The target is CDP-6-deoxy-L-threo-D-glycero-4-hexulose-3-dehydrase reductase from Pseudomonadota, possibly a single domain of the enzyme. The site consists mostly of loops, with a short stretch of helix at one edge.

Target sequence: MRVRLEPSGLGFDAEAGTTLLKSAEAAGIEMPSSCRNGTCRTCICHLVSGSIRHIIEWPGLSAEEKAEGWILPCVAEAQSDLTIDAPQTFSVF

The starting design is an 89-residue minibinder: SNYLKRDREIVDRIIELAELIVYGGEHERHIDEIFDLVRQLLPEYAEILYDRLQGLVDDYRRRPNDPQKRIDILNFAKYPLESFLEDMQ

In silico complex, binder last:
Amino acid sequence: MRVRLEPSGLGFDAEAGTTLLKSAEAAGIEMPSSCRNGTCRTCICHLVSGSIRHIIEWPGLSAEEKAEGWILPCVAEAQSDLTIDAPQTFSVF
Amino acid sequence: SNYLKRDREIVDRIIELAELIVYGGEHERHIDEIFDLVRQLLPEYAEILYDRLQGLVDDYRRRPNDPQKRIDILNFAKYPLESFLEDMQ
Repeated sequence: MRVRLEPSGLGFDAEAGTTLLKSAEAAGIEMPSSCRNGTCRTCICHLVSGSIRHIIEWPGLSAEEKAEGWILPCVAEAQSDLTIDAPQTFSVF
Repeated sequence: SNYLKRDREIVDRIIELAELIVYGGEHERHIDEIFDLVRQLLPEYAEILYDRLQGLVDDYRRRPNDPQKRIDILNFAKYPLESFLEDMQ
């Protein structure tokens, strides 16, 4: 599945059974992170289009935030092609 | 209900203790008390939450001078525990 990041225009392939954060890193794209277990919200970004699944219970998001499209890439897997508003991302080459 | 009020009080106490870890100095006693309080939150679910907290505490102990690792512990109480409370209503 293909992921496009805005506003950078960077993109990467999300692999099955792999989190968005790990798929981005494998493609040389750095996303903010700290806990990497769905707690601290350092990786938080907004899903513009597509669908994801959080792979843990009680991710650090309220029900309202989940309904508004806020996601935690460190514990999210793609279920379709995605467009994500993630302004603090960059390529490490 | 009486359980919701009790659980809210427990989470509020965890936030207070985590603030002491972040802003005051490191205290292993505060960490120990937070774990005891997590086990009191609906004990049938406590193992999942306990294990999440243990991972954050392990990261803190590996890098105790990184202020983000103490902030991660505070965020556990502010966000995952709040999500847990929402689901139990």

The site spans target residues S34 to T42 and I56 to K66. The binder faces it with helix 3, which includes Y45 to L56, and helix 4, which includes Q68 to D87. Every structure here is a prediction, and every statement about binding is inferred from those structures without any measurement. Each design makes one replacement in the running best, which at first is the starting design.

Variant L49V gives a predicted loss of affinity. The binder's L49, on helix 3, packs against the target's W58, and with valine the complex can no longer be modelled with confidence. Valine is shorter and less suited to a helix, so it may fail to support the tryptophan ring.

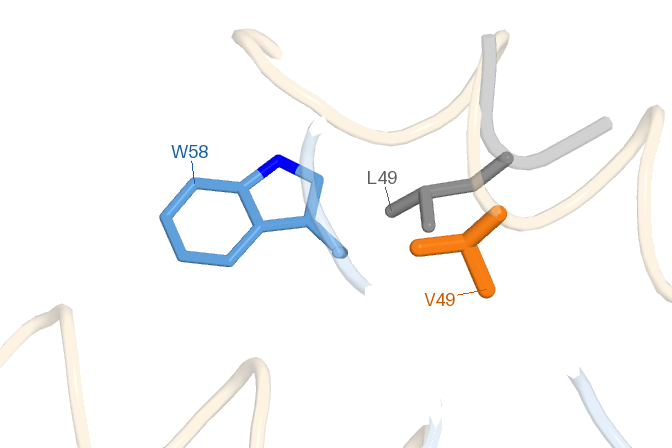
L49V beside target W58, with the old side chain in gray, the new one in orange and the target in blue. These views use one predicted model apiece and draw its polar contacts as dashes; some don't hold up in repeat predictions, and the text doesn't count them.

Due to K69R, the predicted interaction is badly undermined. The binder's K69, on helix 4, only grazes the target's S34, yet the arginine variant has no reliable docked structure. The charge is unchanged, and such a faint contact does not explain so large an effect.

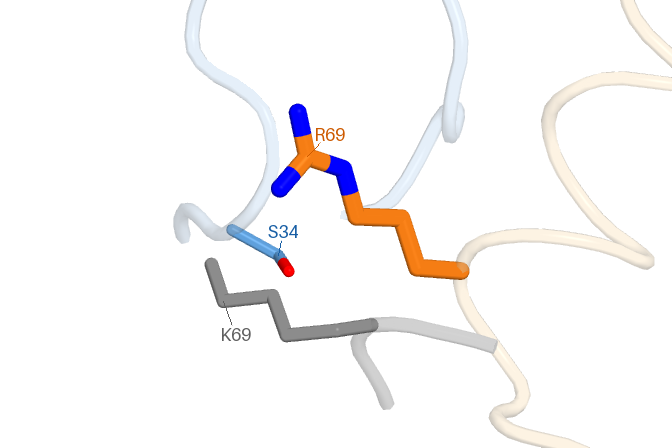
K69R shown with target S34.

The binder with I48A is predicted to outbind the running best. I48, on helix 3, lies against the target's W58, whereas alanine makes no lasting contact with the target. The binder's A46 now packs on W58, which suggests that removing bulk lets the ring settle differently against the helix. I48A is carried forward.

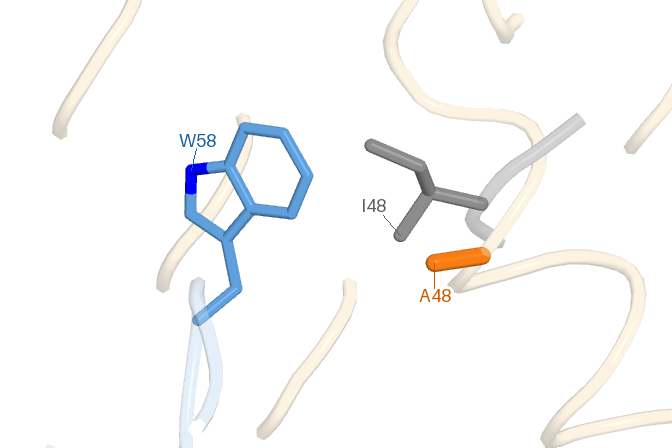
I48A next to target W58.

Variant F84M lowers predicted affinity. Both side chains at this helix 4 position pack on the target's W58. With methionine, however, the binder's A46 loses the ring, and its R52 loses a hydrogen bond to the target's N37 backbone. A rigid aromatic side chain probably holds the tryptophan in place better than a flexible one.

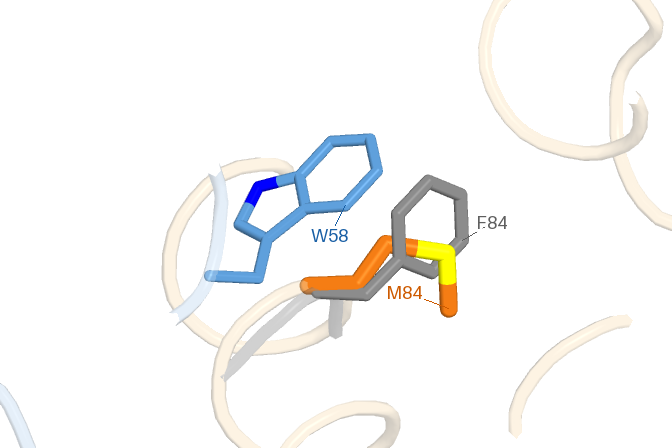
F84M with target W58.

With E86R, the modelled interaction weakens. The binder's E86, near the end of helix 4, packs on the target's S62 and hydrogen bonds to the backbone of A63. Arginine trades these for a salt bridge with the target's E64, while the binder's Q68 gains contact with S34. An exposed salt bridge is apparently worth less than the backbone bond.

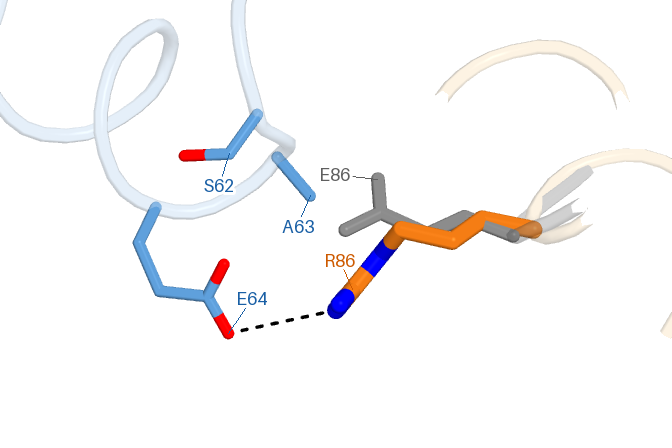
E86R alongside target S62, A63 and E64.

The binder with P80A is expected to underperform the running best. P80, within helix 4, rests on the target's T39 and G60, while alanine only brushes these and W58. A new hydrogen bond from the binder's S83 to the target's P59 backbone does not compensate. The proline ring seems to fill a space that a methyl group cannot.

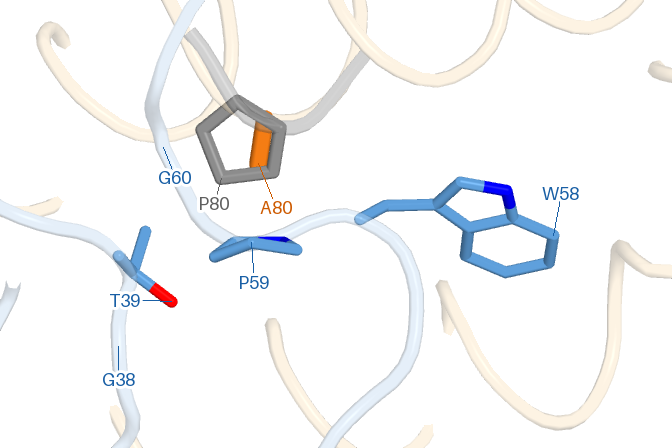
P80A among target T39, W58 and G60.

Variant S83P brings a large predicted loss of affinity. The binder's S83, on helix 4, packs on the target's W58, but proline sits only loosely by W58, P59 and L61. The binder's E86 also loses its hold on S62 and A63. Proline cannot donate a backbone hydrogen bond, so it may distort the end of the helix.

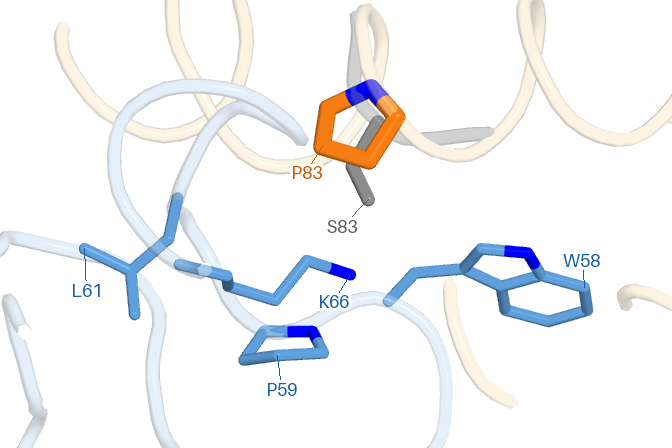
S83P near target W58, P59 and L61.

Due to E86Y, the computed interaction is weakened. Tyrosine packs on the target's A63 but gives up the glutamate's backbone hydrogen bond there and its contact with S62. Like arginine, it removes a carboxylate that is well suited to accepting a bond from a backbone amide, which may account for both results.

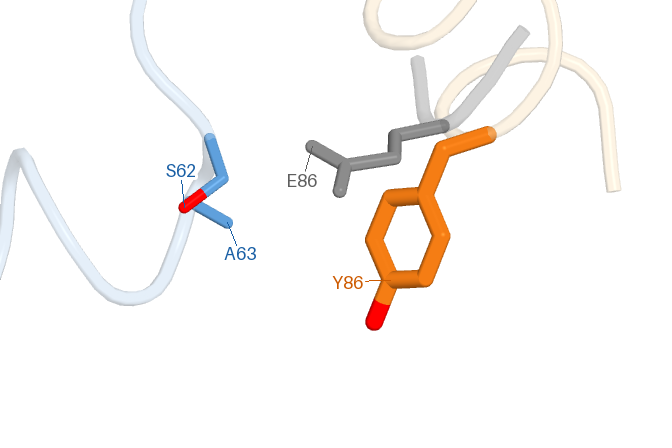
E86Y beside target S62 and A63.

The binder with R52K falls far below the running best in predicted binding. R52 reaches from helix 3 to hydrogen bond with the target backbone at N37, G38, E57 and W58, and it also packs on N37. With lysine, no trustworthy complex emerges. Its single amino group keeps the charge but probably cannot tie two loops together as the broad guanidinium group does.

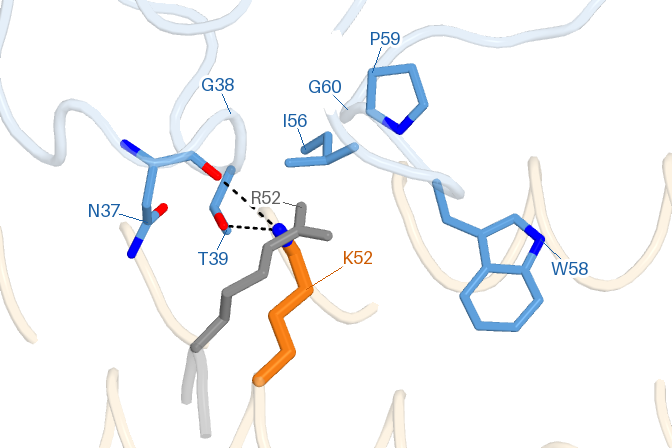
R52K with target N37, G38 and W58.

Variant N75F yields a predicted gain in affinity. The binder's N75, on helix 4, packs on the target's C40 and hydrogen bonds to its backbone. Phenylalanine keeps only the packing, and the binder's E86 slips away from S62. A broad nonpolar face against the cysteine appears to outweigh the lost bond. N75F joins I48A in the running best.

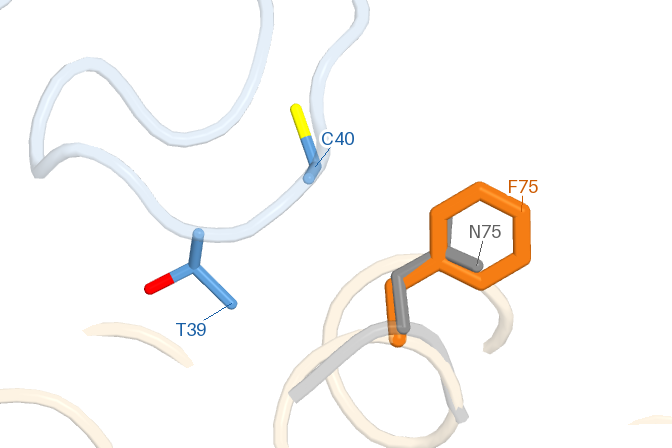
N75F next to target T39 and C40.

With S83N, the predicted interaction is severely undermined. Serine at this binder position fits against the target's W58, while asparagine leaves the placement of the binder uncertain. Together with the proline result, this suggests a tight spot that needs a small side chain compatible with the helix.

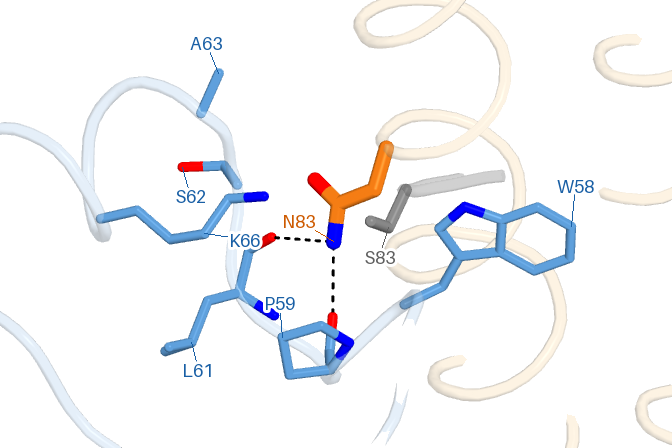
S83N among target W58, P59, L61 and S62.

The binder with R52K, now on a background that includes F75, again trails the running best by a wide predicted margin. The arginine's bonds to both target loops give way to a complex that cannot be placed reliably. The phenylalanine at the target's C40 evidently does not make up for them.

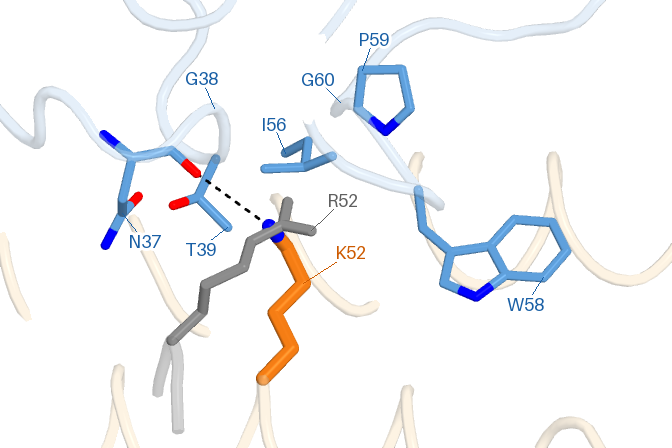
R52K in the F75 background, with target N37, G38 and W58.

Variant L49F reduces predicted affinity. Phenylalanine still packs on the target's W58, as leucine does, but the contact between the binder's A46 and that ring disappears. With valine also faring worse, the position seems to call for leucine's particular size and shape, and hydrophobicity alone looks insufficient.

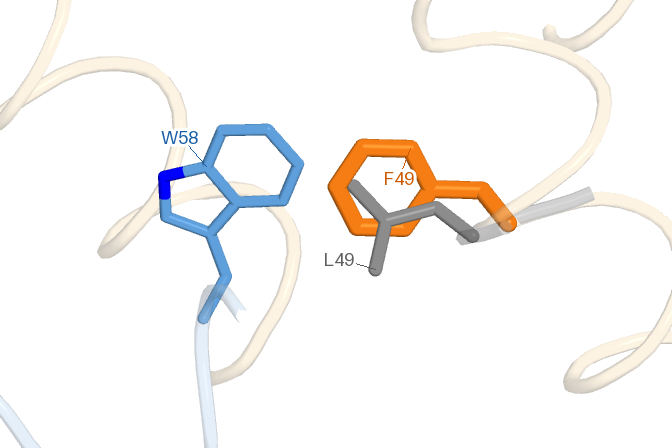
L49F beside target W58.

Due to R52P, the modelled interaction suffers greatly. The arginine's network shrinks to one hydrogen bond from the binder's backbone to the target's N37. The binder's A46 loses W58 and its K69 loses a bond to S34, although its S83 gains a bond to the P59 backbone and its E86 regains S62. Proline has no side-chain donors and may also bend helix 3.

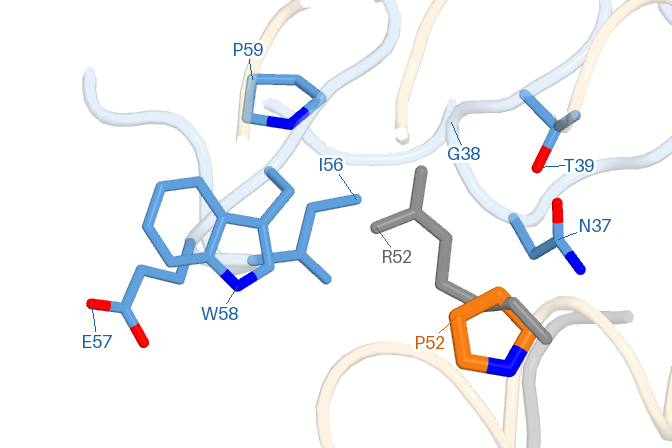
R52P with target N37, G38, E57 and W58.

The binder with R52Y is predicted to bind far more weakly than the running best, and its docking is unresolved. Tyrosine is large, but it offers one hydroxyl where arginine bonds to the backbone of four target residues. The likely shortcoming it shares with lysine and proline is the lack of several well-spaced hydrogen bond donors.

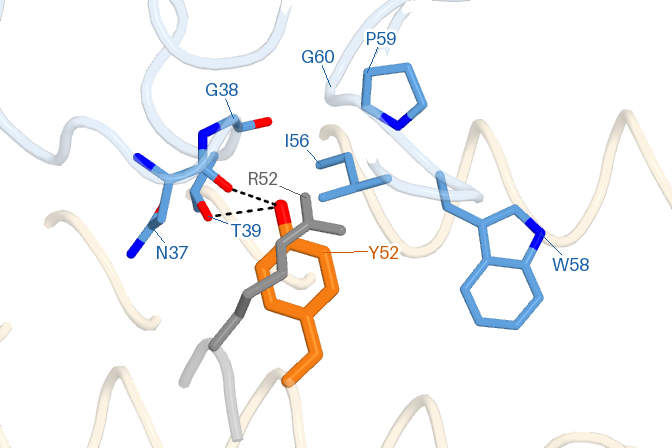
R52Y near target N37, G38 and W58.

Variant P80G causes a steep predicted drop in affinity. Glycine gives up the proline's packing on the target's T39 and G60, leaving only faint contact with W58 and G60. The binder's S83 bonds to the P59 backbone, as it does with P80A, but its K69 loses the bond to S34. Removing the side chain probably leaves a gap and loosens the helix.

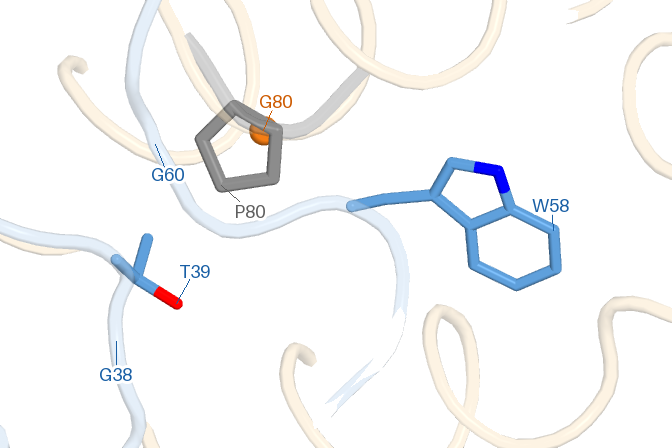
P80G among target T39, W58 and G60.

Due to D87S, the predicted interaction is reinforced. The binder's D87, at the end of helix 4, both packs on and hydrogen bonds to the target's W58. Serine keeps just the bond, and the binder's L56 loses contact with the target's C35. The contacts alone do not explain the gain, though a neutral hydroxyl may cost less to desolvate than a carboxylate. D87S is carried forward with I48A and N75F.

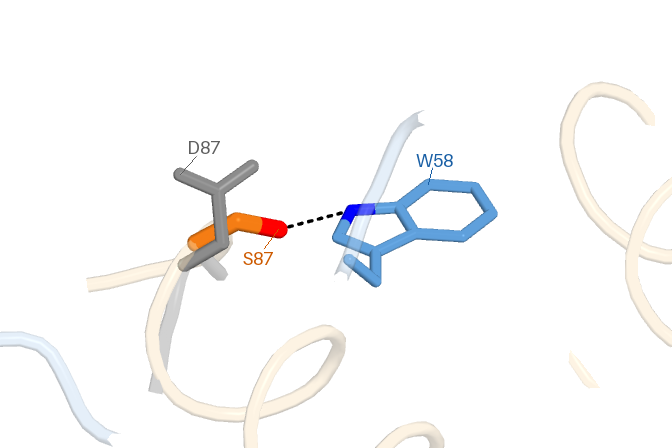
D87S next to target W58.

The binder with Y79W is expected to underperform the running best by a large margin. Y79, on helix 4, packs on the target's R41 and G60, spanning the two loops. Tryptophan yields no dependable model of the complex, possibly because its wider double ring does not fit there.

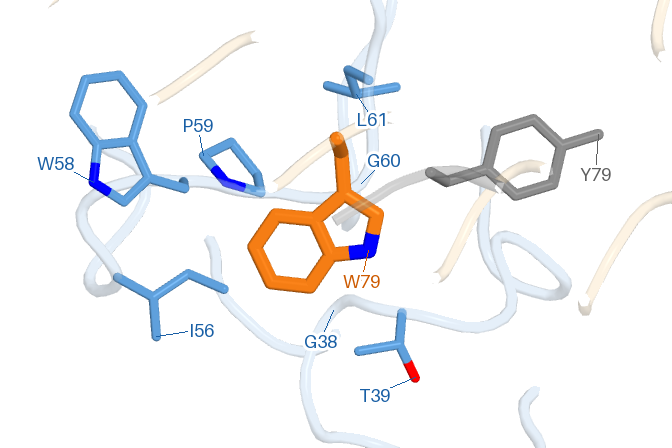
Y79W with target T39, W58, P59 and G60.

Variant P80S sharply lowers predicted affinity. Serine only skims the target's G38, T39, W58 and G60, and renewed contact between the binder's L56 and the target's C35 does not offset this. As with alanine and glycine, the close packing on T39 and G60 is lost, which points to the proline ring as the useful feature.

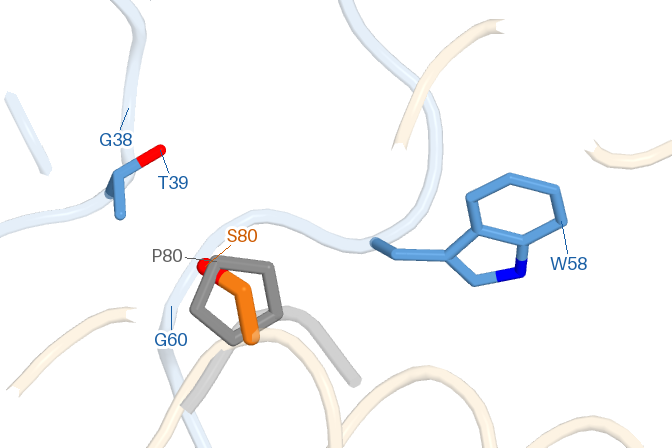
P80S among target G38, T39, W58 and G60.

The best design overall carries I48A, N75F and D87S. It is predicted to bind far better than the starting design, and its interface is modelled with confidence.

Final sequence: SNYLKRDREIVDRIIELAELIVYGGEHERHIDEIFDLVRQLLPEYAEALYDRLQGLVDDYRRRPNDPQKRIDILFFAKYPLESFLESMQ

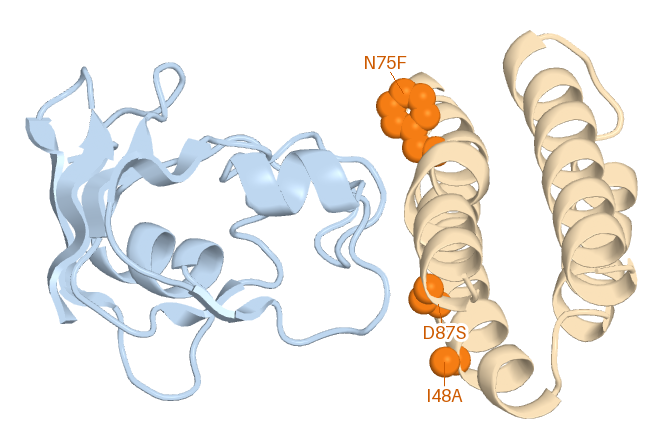
The whole final complex, with the target in pale blue, the binder in pale orange and the side chains that differ from the start as orange spheres.

The predictions favor a binder that surrounds the target's W58 with closely fitted side chains. Binder residues Y45, L49, S83 and F84 pack on the ring, and S87 hydrogen bonds to it. Position 49 does best with leucine, 84 with an aromatic ring and 83 with a small serine. Alanine is preferred to isoleucine at 48, and neutral serine to aspartate at 87.

They also favor arginine at binder position 52, which in the final model bonds to the target's T39 and to the backbone of N37, E57 and W58. Proline at 80 fits against T39 and G60, tyrosine at 79 covers R41 and G60, and phenylalanine at 75 gives C40 a nonpolar partner. Glutamate at 86 secures the edge through the A63 backbone. The binder's L56 and F76 on T39, Q68 on S34, and D72 on S34 and C40 complete the interface, although none of them is varied here.

The largest predicted losses come from replacing the binder's R52, putting glycine or serine at 80, putting proline or asparagine at 83, or enlarging Y79 to tryptophan. Even replacements that keep the charge, R52K and K69R, are best avoided in these models.